# Substitutions in a minibinder for chemosensory protein 18

The starting design is a 94-residue minibinder modelled against chemosensory protein 18 of Matsumurasca onukii, which it meets through its first and fourth helices. All structures and outcomes here are computed predictions, untested by experiment.

Target sequence: MMKSTLYILACLLAASSGTQQKQNLDPSPAQADMFLQDREFMTHQLNCVVGSGSCDAIGNVLKDAVVEVLSNNCAKCTAKQQNTSNHVLSYVRQHYPTYYTTIQNMYAKPLPTRGG

Starting design: NRQEMRFAFHMGMMFVDDVKDDLSPEELAELEAIRQASDPNNSEDVKRYLEALLAHLEALDAQGVPGASEMVQQVQESLALVEEIIAAEEAANQ

This is the structural model for those sequences.
Amino acid sequence: MMKSTLYILACLLAASSGTQQKQNLDPSPAQADMFLQDREFMTHQLNCVVGSGSCDAIGNVLKDAVVEVLSNNCAKCTAKQQNTSNHVLSYVRQHYPTYYTTIQNMYAKPLPTRGG
Amino acid sequence: NRQEMRFAFHMGMMFVDDVKDDLSPEELAELEAIRQASDPNNSEDVKRYLEALLAHLEALDAQGVPGASEMVQQVQESLALVEEIIAAEEAANQ
Repeated sequence: MMKSTLYILACLLAASSGTQQKQNLDPSPAQADMFLQDREFMTHQLNCVVGSGSCDAIGNVLKDAVVEVLSNNCAKCTAKQQNTSNHVLSYVRQHYPTYYTTIQNMYAKPLPTRGG
Repeated sequence: NRQEMRFAFHMGMMFVDDVKDDLSPEELAELEAIRQASDPNNSEDVKRYLEALLAHLEALDAQGVPGASEMVQQVQESLALVEEIIAAEEAANQ
């Protein structure tokens, strides 16, 4: 149980942390779509991220990834991880706009100099 | 946890994509047929898919394909989770 959770966490952390992990543990934007298209899975994890539902091990890793991407400006991300993260955020904006707005308010800093 | 089972199913799809150049067209077609027949809400279907994937990953690991040993470990742990879910479902049907 805990070991399975740790391996799943390692895969997700490699994608979000900017470590120089080899190839097969670093999802492309197209590979991320395999997870994003599962509405039941996504709704559960988004509820965790916004504080409306319980968090499992996957959700806790995703919150850390959201902090890195939005609160730390993806400072630890590789270029591939930044592309994948941008793709995921765009998908959430398009398909889950209320969650997207809440996540931006909770984790992102305002950027007024960019007209925002 | 059914959300971890759904994650494991999609992780399996990602791993097939990661090793597609190391598998024959026949092996890819076998895995795709099993995936298409699988309902990710059905624990026995997820077990069947992950077991088929594990057999191929173990062969690739024996050949020294980079990353295959990590995938084997992750699939083995996912199978342990799925088997716990199956056991719980069987107990509920008593």

On binder helix 1, Phe7 sits among hydrophobic target side chains, Arg6 forms salt bridges with target Asp38 and Glu40, and His10 hydrogen-bonds to target Asp38 and the Met34 backbone. Binder Asp17 and Asp18 hydrogen-bond to target Gln31, while helix 4 lies along the target's N-terminal stretch. Each variant is made from the running best, initially this design.

## Q74L

Q: Binder Gln74, on helix 4, packs against target Tyr7 and Cys11. With Q74L, would the predicted complex be more or less stable?

A: About equally stable, so Gln74 stays. Leucine keeps both contacts and adds target Leu25, while binder Arg6 reaches target Phe41. The extra packing apparently counts for little.

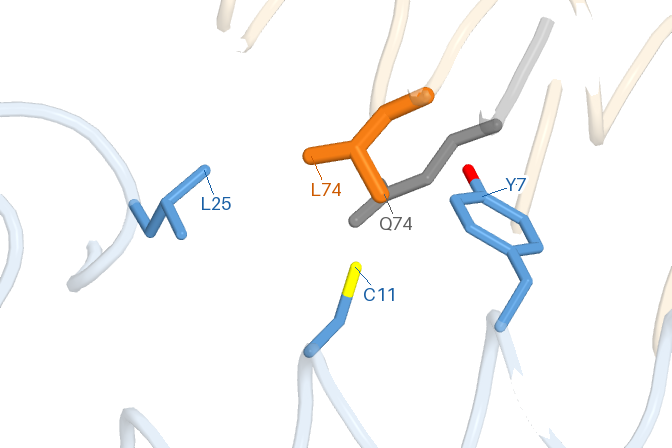
Q74L beside target Tyr7, Cys11 and Leu25, with the old side chain gray, the new one orange and target residues blue. In every panel, a dashed line is a polar contact in that particular model; the text counts only contacts that most of the models share.

## M14F and Q74R

Q: Binder Met14, on helix 1, rests on target Pro27 and Gln31, and Gln74 on target Tyr7 and Cys11. Do M14F and Q74R together disrupt the predicted association?

A: Yes, severely, and both are dropped. The model cannot place this variant reliably. A rigid ring may fit poorly where flexible methionine lay, but the added charge could also be responsible.

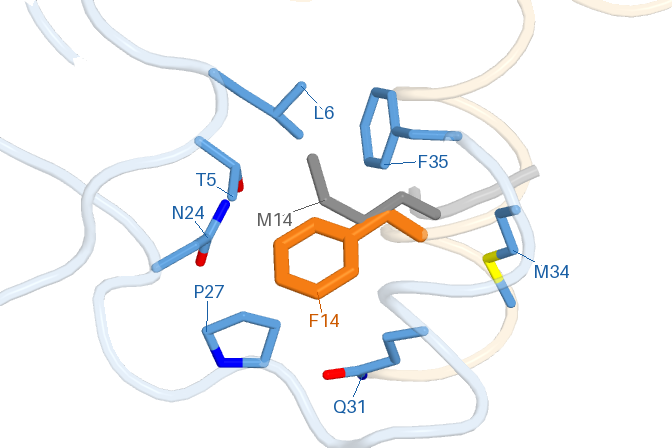
M14F with target Pro27, Gln31, Met34 and Phe35.

## S78N

Q: Binder Ser78, on helix 4, only grazes target Ser4. Does the S78N variant gain or lose predicted affinity?

A: Neither, and serine stays. Asparagine finds no lasting partner, and binder Gln73 and Glu77 lose their contacts with target Tyr7, suggesting that these are dispensable.

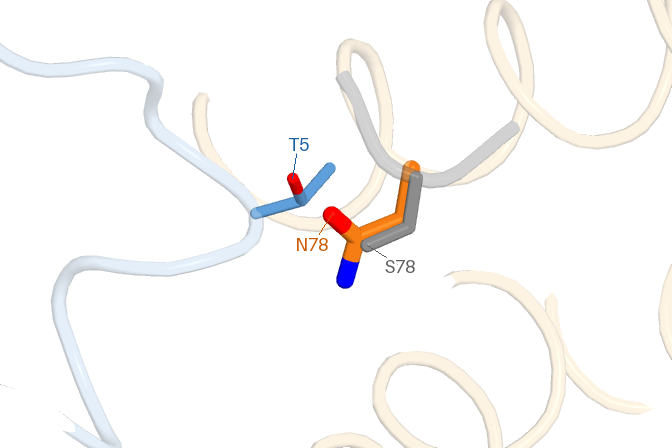
S78N near target Thr5.

## Q3N and E77Q

Q: Binder Gln3, on helix 1, packs against target Phe41 and His44. Glu77, on helix 4, touches target Ser4 and Tyr7, with a backbone hydrogen bond to Ser4. Does the Q3N/E77Q variant retain, exceed or fall short of the running best's predicted binding?

A: It exceeds it and becomes the running best. Asn3 keeps only target His44 and Gln77 only target Tyr7, while binder Gln73 and Gln74 let go of Tyr7. These losses do not explain the gain, and neither substitution can be credited alone.

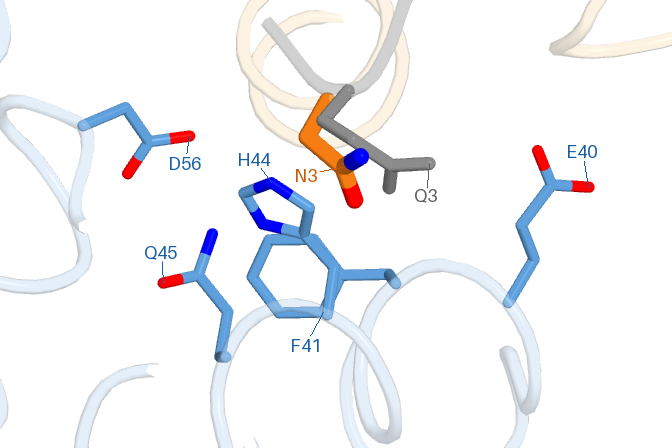
Q3N with target Glu40, Phe41, His44 and Gln45.

## M71E and Q74E

Q: On helix 4, binder Met71 packs against target Asn24, and Gln74 against target Cys11. Is the M71E/Q74E variant predicted to improve on the running best?

A: No, it is a step backward and is set aside. Glu71 has no consistent partner, and Glu74 moves to target Leu25. Binder Arg2 gains a salt bridge with target Glu40, and binder Met11 meets target Phe35, but lost packing or charge beside a leucine may cost more.

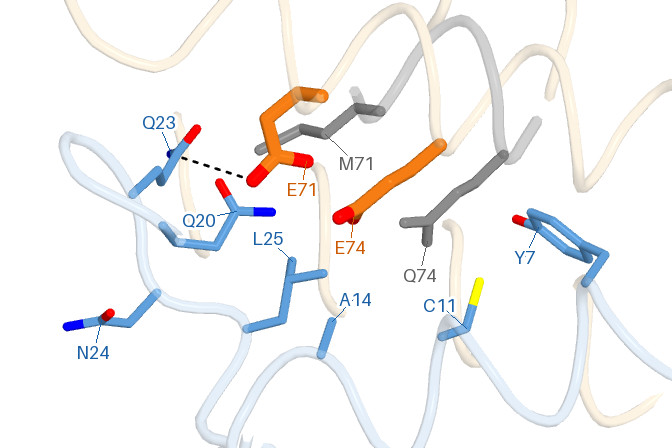
M71E and Q74E with target Tyr7, Cys11, Asn24 and Leu25.

## P66F

Q: Binder Pro66, in a loop, brushes target Asn24. Would P66F make the modelled complex more or less stable?

A: About equally stable, so proline remains. The ring lies against target Gln23, a polar neighbour that probably offers little hydrophobic burial.

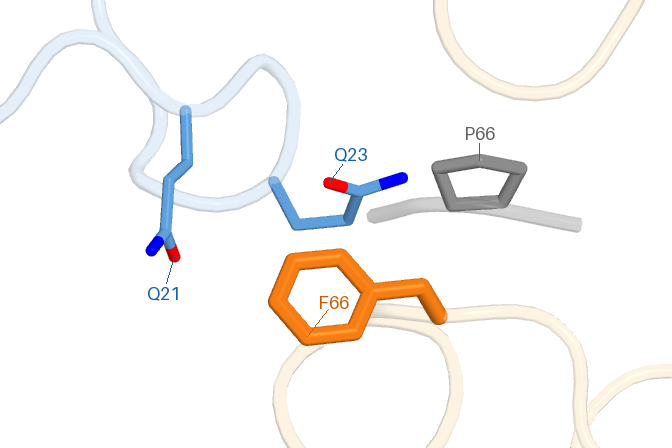
P66F near target Gln21 and Gln23.

## F7V and N41K

Q: Binder Phe7 nestles among target Ile8, Phe35, Phe41 and Ile58, while the binder's loop residue Asn41 skims target Glu40. Do F7V and N41K disrupt the predicted association?

A: Yes, drastically, and neither is kept. No dependable arrangement emerges. Valine is probably too small to fill the ring's hydrophobic site, although the lysine's share is unknown.

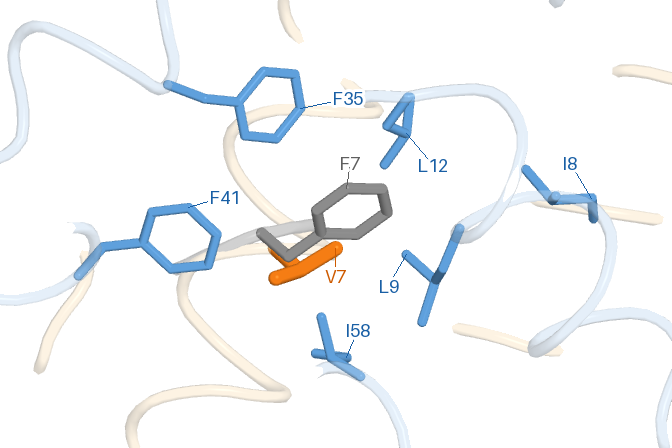
F7V among target Ile8, Phe35, Phe41 and Ile58.

## Q77K

Q: Binder Gln77 lies against target Tyr7. Does the Q77K variant gain or lose predicted affinity?

A: Neither, and Gln77 stays. Lysine makes only glancing contact with target Ser4 and Tyr7, so close packing here seems unnecessary.

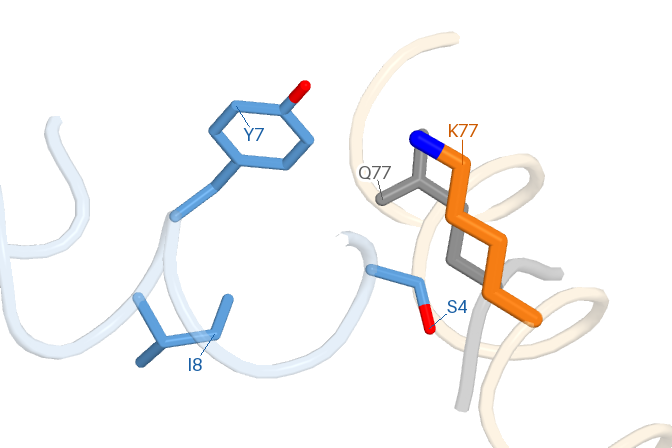
Q77K with target Ser4, Tyr7 and Ile8.

## M14F and D17K

Q: Binder Met14 covers target Pro27 and Gln31. Asp17, a turn along helix 1, hydrogen-bonds to that glutamine and packs against it and target Met34. Does the M14F/D17K variant retain, exceed or fall short of the running best's predicted binding?

A: It falls far short and is discarded. Its placement on the target is uncertain. Lysine cannot accept a hydrogen bond as aspartate does, and M14F has now featured in two large losses, so either could contribute.

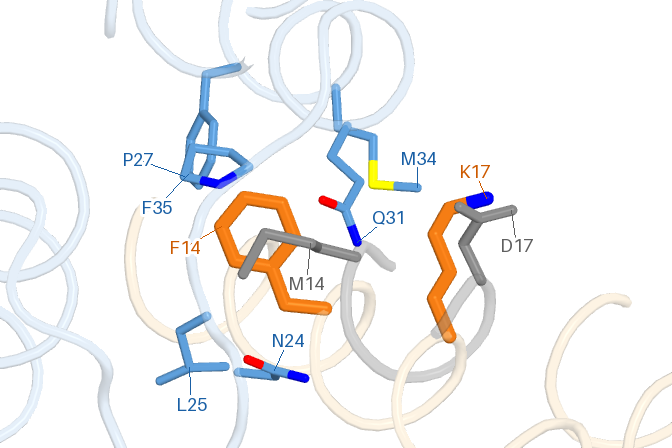
M14F and D17K with target Pro27, Gln31 and Met34.

## F7R and M14L

Q: Binder Phe7 contacts target Ile8, Phe35, Phe41 and Ile58, and Met14 contacts target Pro27 and Gln31. Is the F7R/M14L variant a predicted improvement?

A: No, it is a large step backward and is not carried forward. The model settles on no trustworthy complex. Burying arginine among nonpolar side chains is likely costly, though branched leucine may also fit poorly.

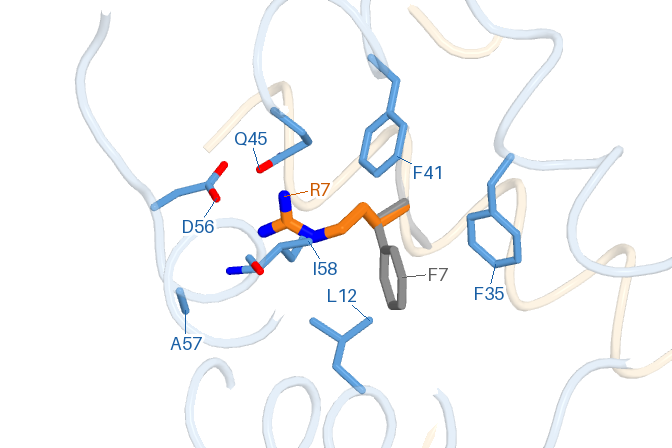
F7R, with the variant laid onto the earlier design's pose, among target Phe35, Phe41 and Ile58.

## L81N

Q: Binder Leu81, on helix 4, has no persistent contact with the target. Would L81N leave the predicted complex more or less stable?

A: About equally stable, and leucine stays. Asparagine is no more engaged, so the position probably lies outside the working interface.

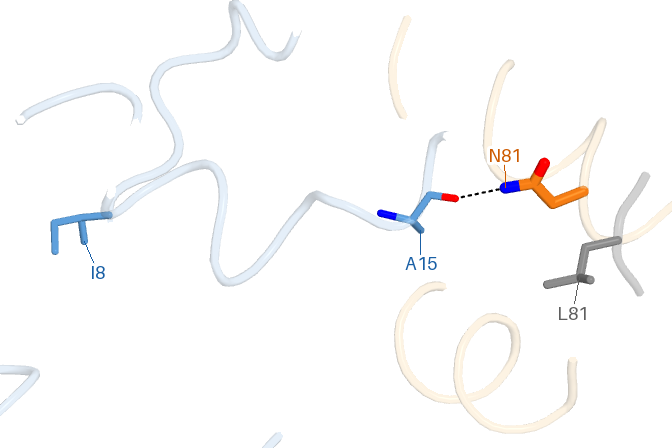
L81N with target Ile8 and Ala15.

## P66Q

Q: The binder's loop residue Pro66 lightly touches target Asn24. Does P66Q disrupt the modelled association?

A: No, it is essentially unaffected, and proline stays. Glutamine holds no regular contact. Since phenylalanine is also neutral here, this position appears tolerant.

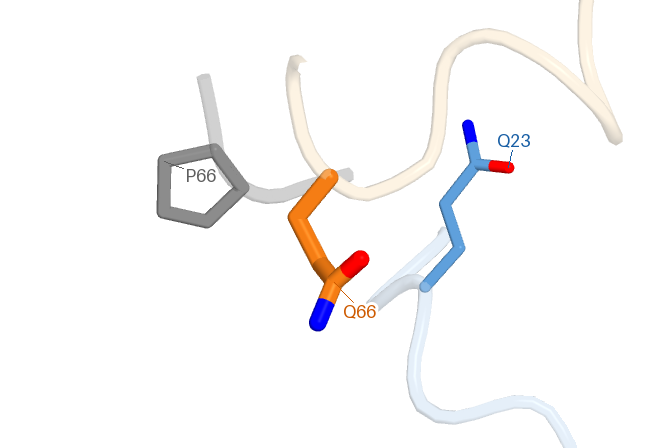
P66Q near target Gln23.

## D17S

Q: Binder Asp17 hydrogen-bonds to target Gln31 and packs against both Gln31 and Met34. Does the D17S variant gain or lose predicted affinity?

A: It loses affinity, so Asp17 stays. Serine loses the hydrogen bond and scarcely reaches either target residue. This lone substitution suggests that aspartate's reach and accepting oxygens matter.

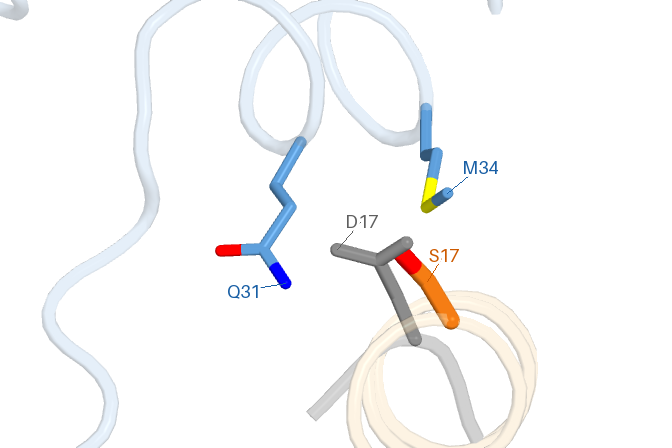
D17S with target Gln31 and Met34.

## M11Q and M14I

Q: On helix 1, binder Met11 grazes target Phe35, and Met14 rests on target Pro27 and Gln31. Does the M11Q/M14I variant retain, exceed or fall short of the running best's predicted binding?

A: It falls far short, and both methionines stay. The binder shifts, with Gln11 hydrogen-bonding to target Gln21 and Ile14 trading target Pro27 for Phe35. Binder Asp17 loses target Met34. Methionine's unbranched shape may suit position 14, since every replacement accompanies a large loss, but none is tried alone.

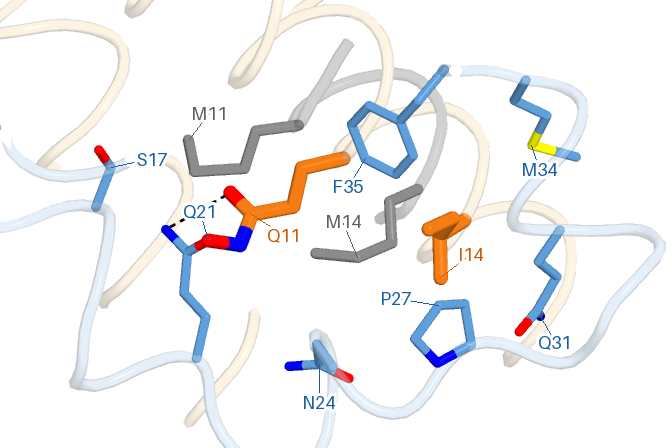
M11Q and M14I with target Gln21, Pro27, Gln31 and Phe35.

## H10Y and M13I

Q: Binder His10 packs against target Met34, Phe35 and Asp38, hydrogen-bonding to Asp38 and the Met34 backbone. Met13, also on helix 1, leans on target Met34. Is the H10Y/M13I variant a predicted improvement?

A: No, it is a major step backward and is dropped. Tyr10 keeps the packing and the Asp38 bond but loses the backbone bond. Ile13 still touches target Met34, while binder Asp17 no longer does. Histidine's two ring nitrogens may provide bonding that tyrosine cannot match, though isoleucine could share the blame.

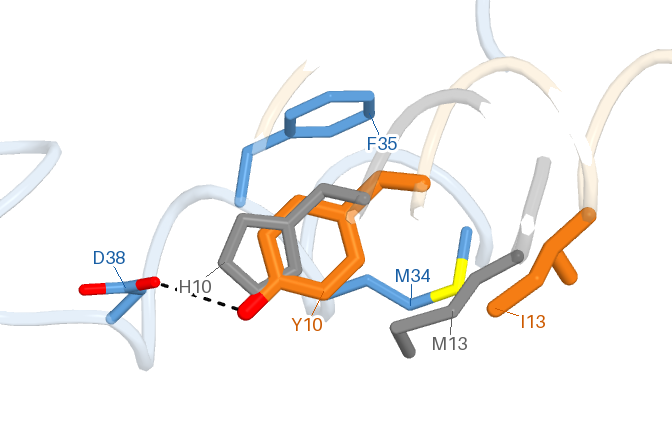
H10Y and M13I with target Met34, Phe35 and Asp38.

## M13E

Q: Binder Met13 packs against target Met34. With M13E, would the predicted complex be more or less stable?

A: More stable, and this becomes the running best. Glutamate hardly touches target Met34, but the binder repositions and its Asp22 forms a salt bridge with target Lys22. The benefit may therefore come indirectly, through the new seating.

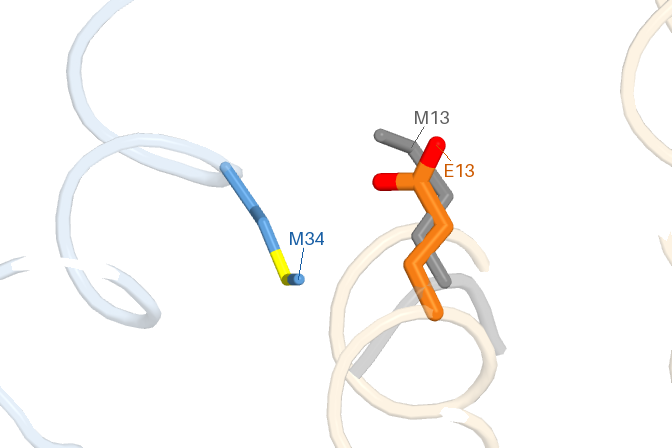
M13E beside target Met34.

## The overall best and what the target wants

The best design carries Q3N, M13E and E77Q. It is predicted to bind far better than the start, with a confidently modelled interface.

Final design: NRNEMRFAFHMGEMFVDDVKDDLSPEELAELEAIRQASDPNNSEDVKRYLEALLAHLEALDAQGVPGASEMVQQVQQSLALVEEIIAAEEAANQ

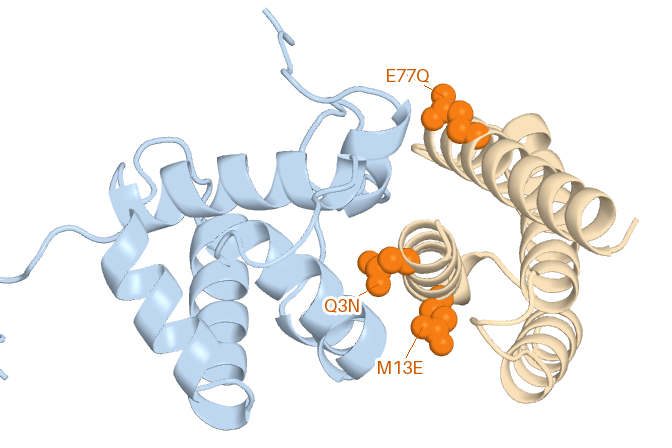
The final complex, with the target pale blue, the binder pale orange and side chains that differ from the start as orange spheres.

The predictions favor an interface carried by binder helix 1. They point to a large hydrophobic ring at position 7 for target Phe35, Phe41 and Ile58, histidine at 10 for target Asp38 and the Met34 backbone, and flexible methionine at 14 for target Leu25, Pro27 and Gln31. All three preferences are inferred from paired substitutions.

Single substitutions support aspartate at binder position 17, bonded to target Gln31, and glutamate over methionine at 13. In the final model, binder Asn3 hydrogen-bonds to target Gln45 and Asp18 to target Gln31, while binder Met11, Phe15 and Gln74 gather around target Leu25. Salt bridges link binder Arg6 to target Asp38 and Glu40, and binder Asp22 to target Lys22.

The predictions discourage small or charged side chains at binder position 7, rings or branches at 14, shortening Asp17, and paired glutamates at 71 and 74. Binder positions 66, 78 and 81 tolerate the substitutions tried but offer no predicted gain.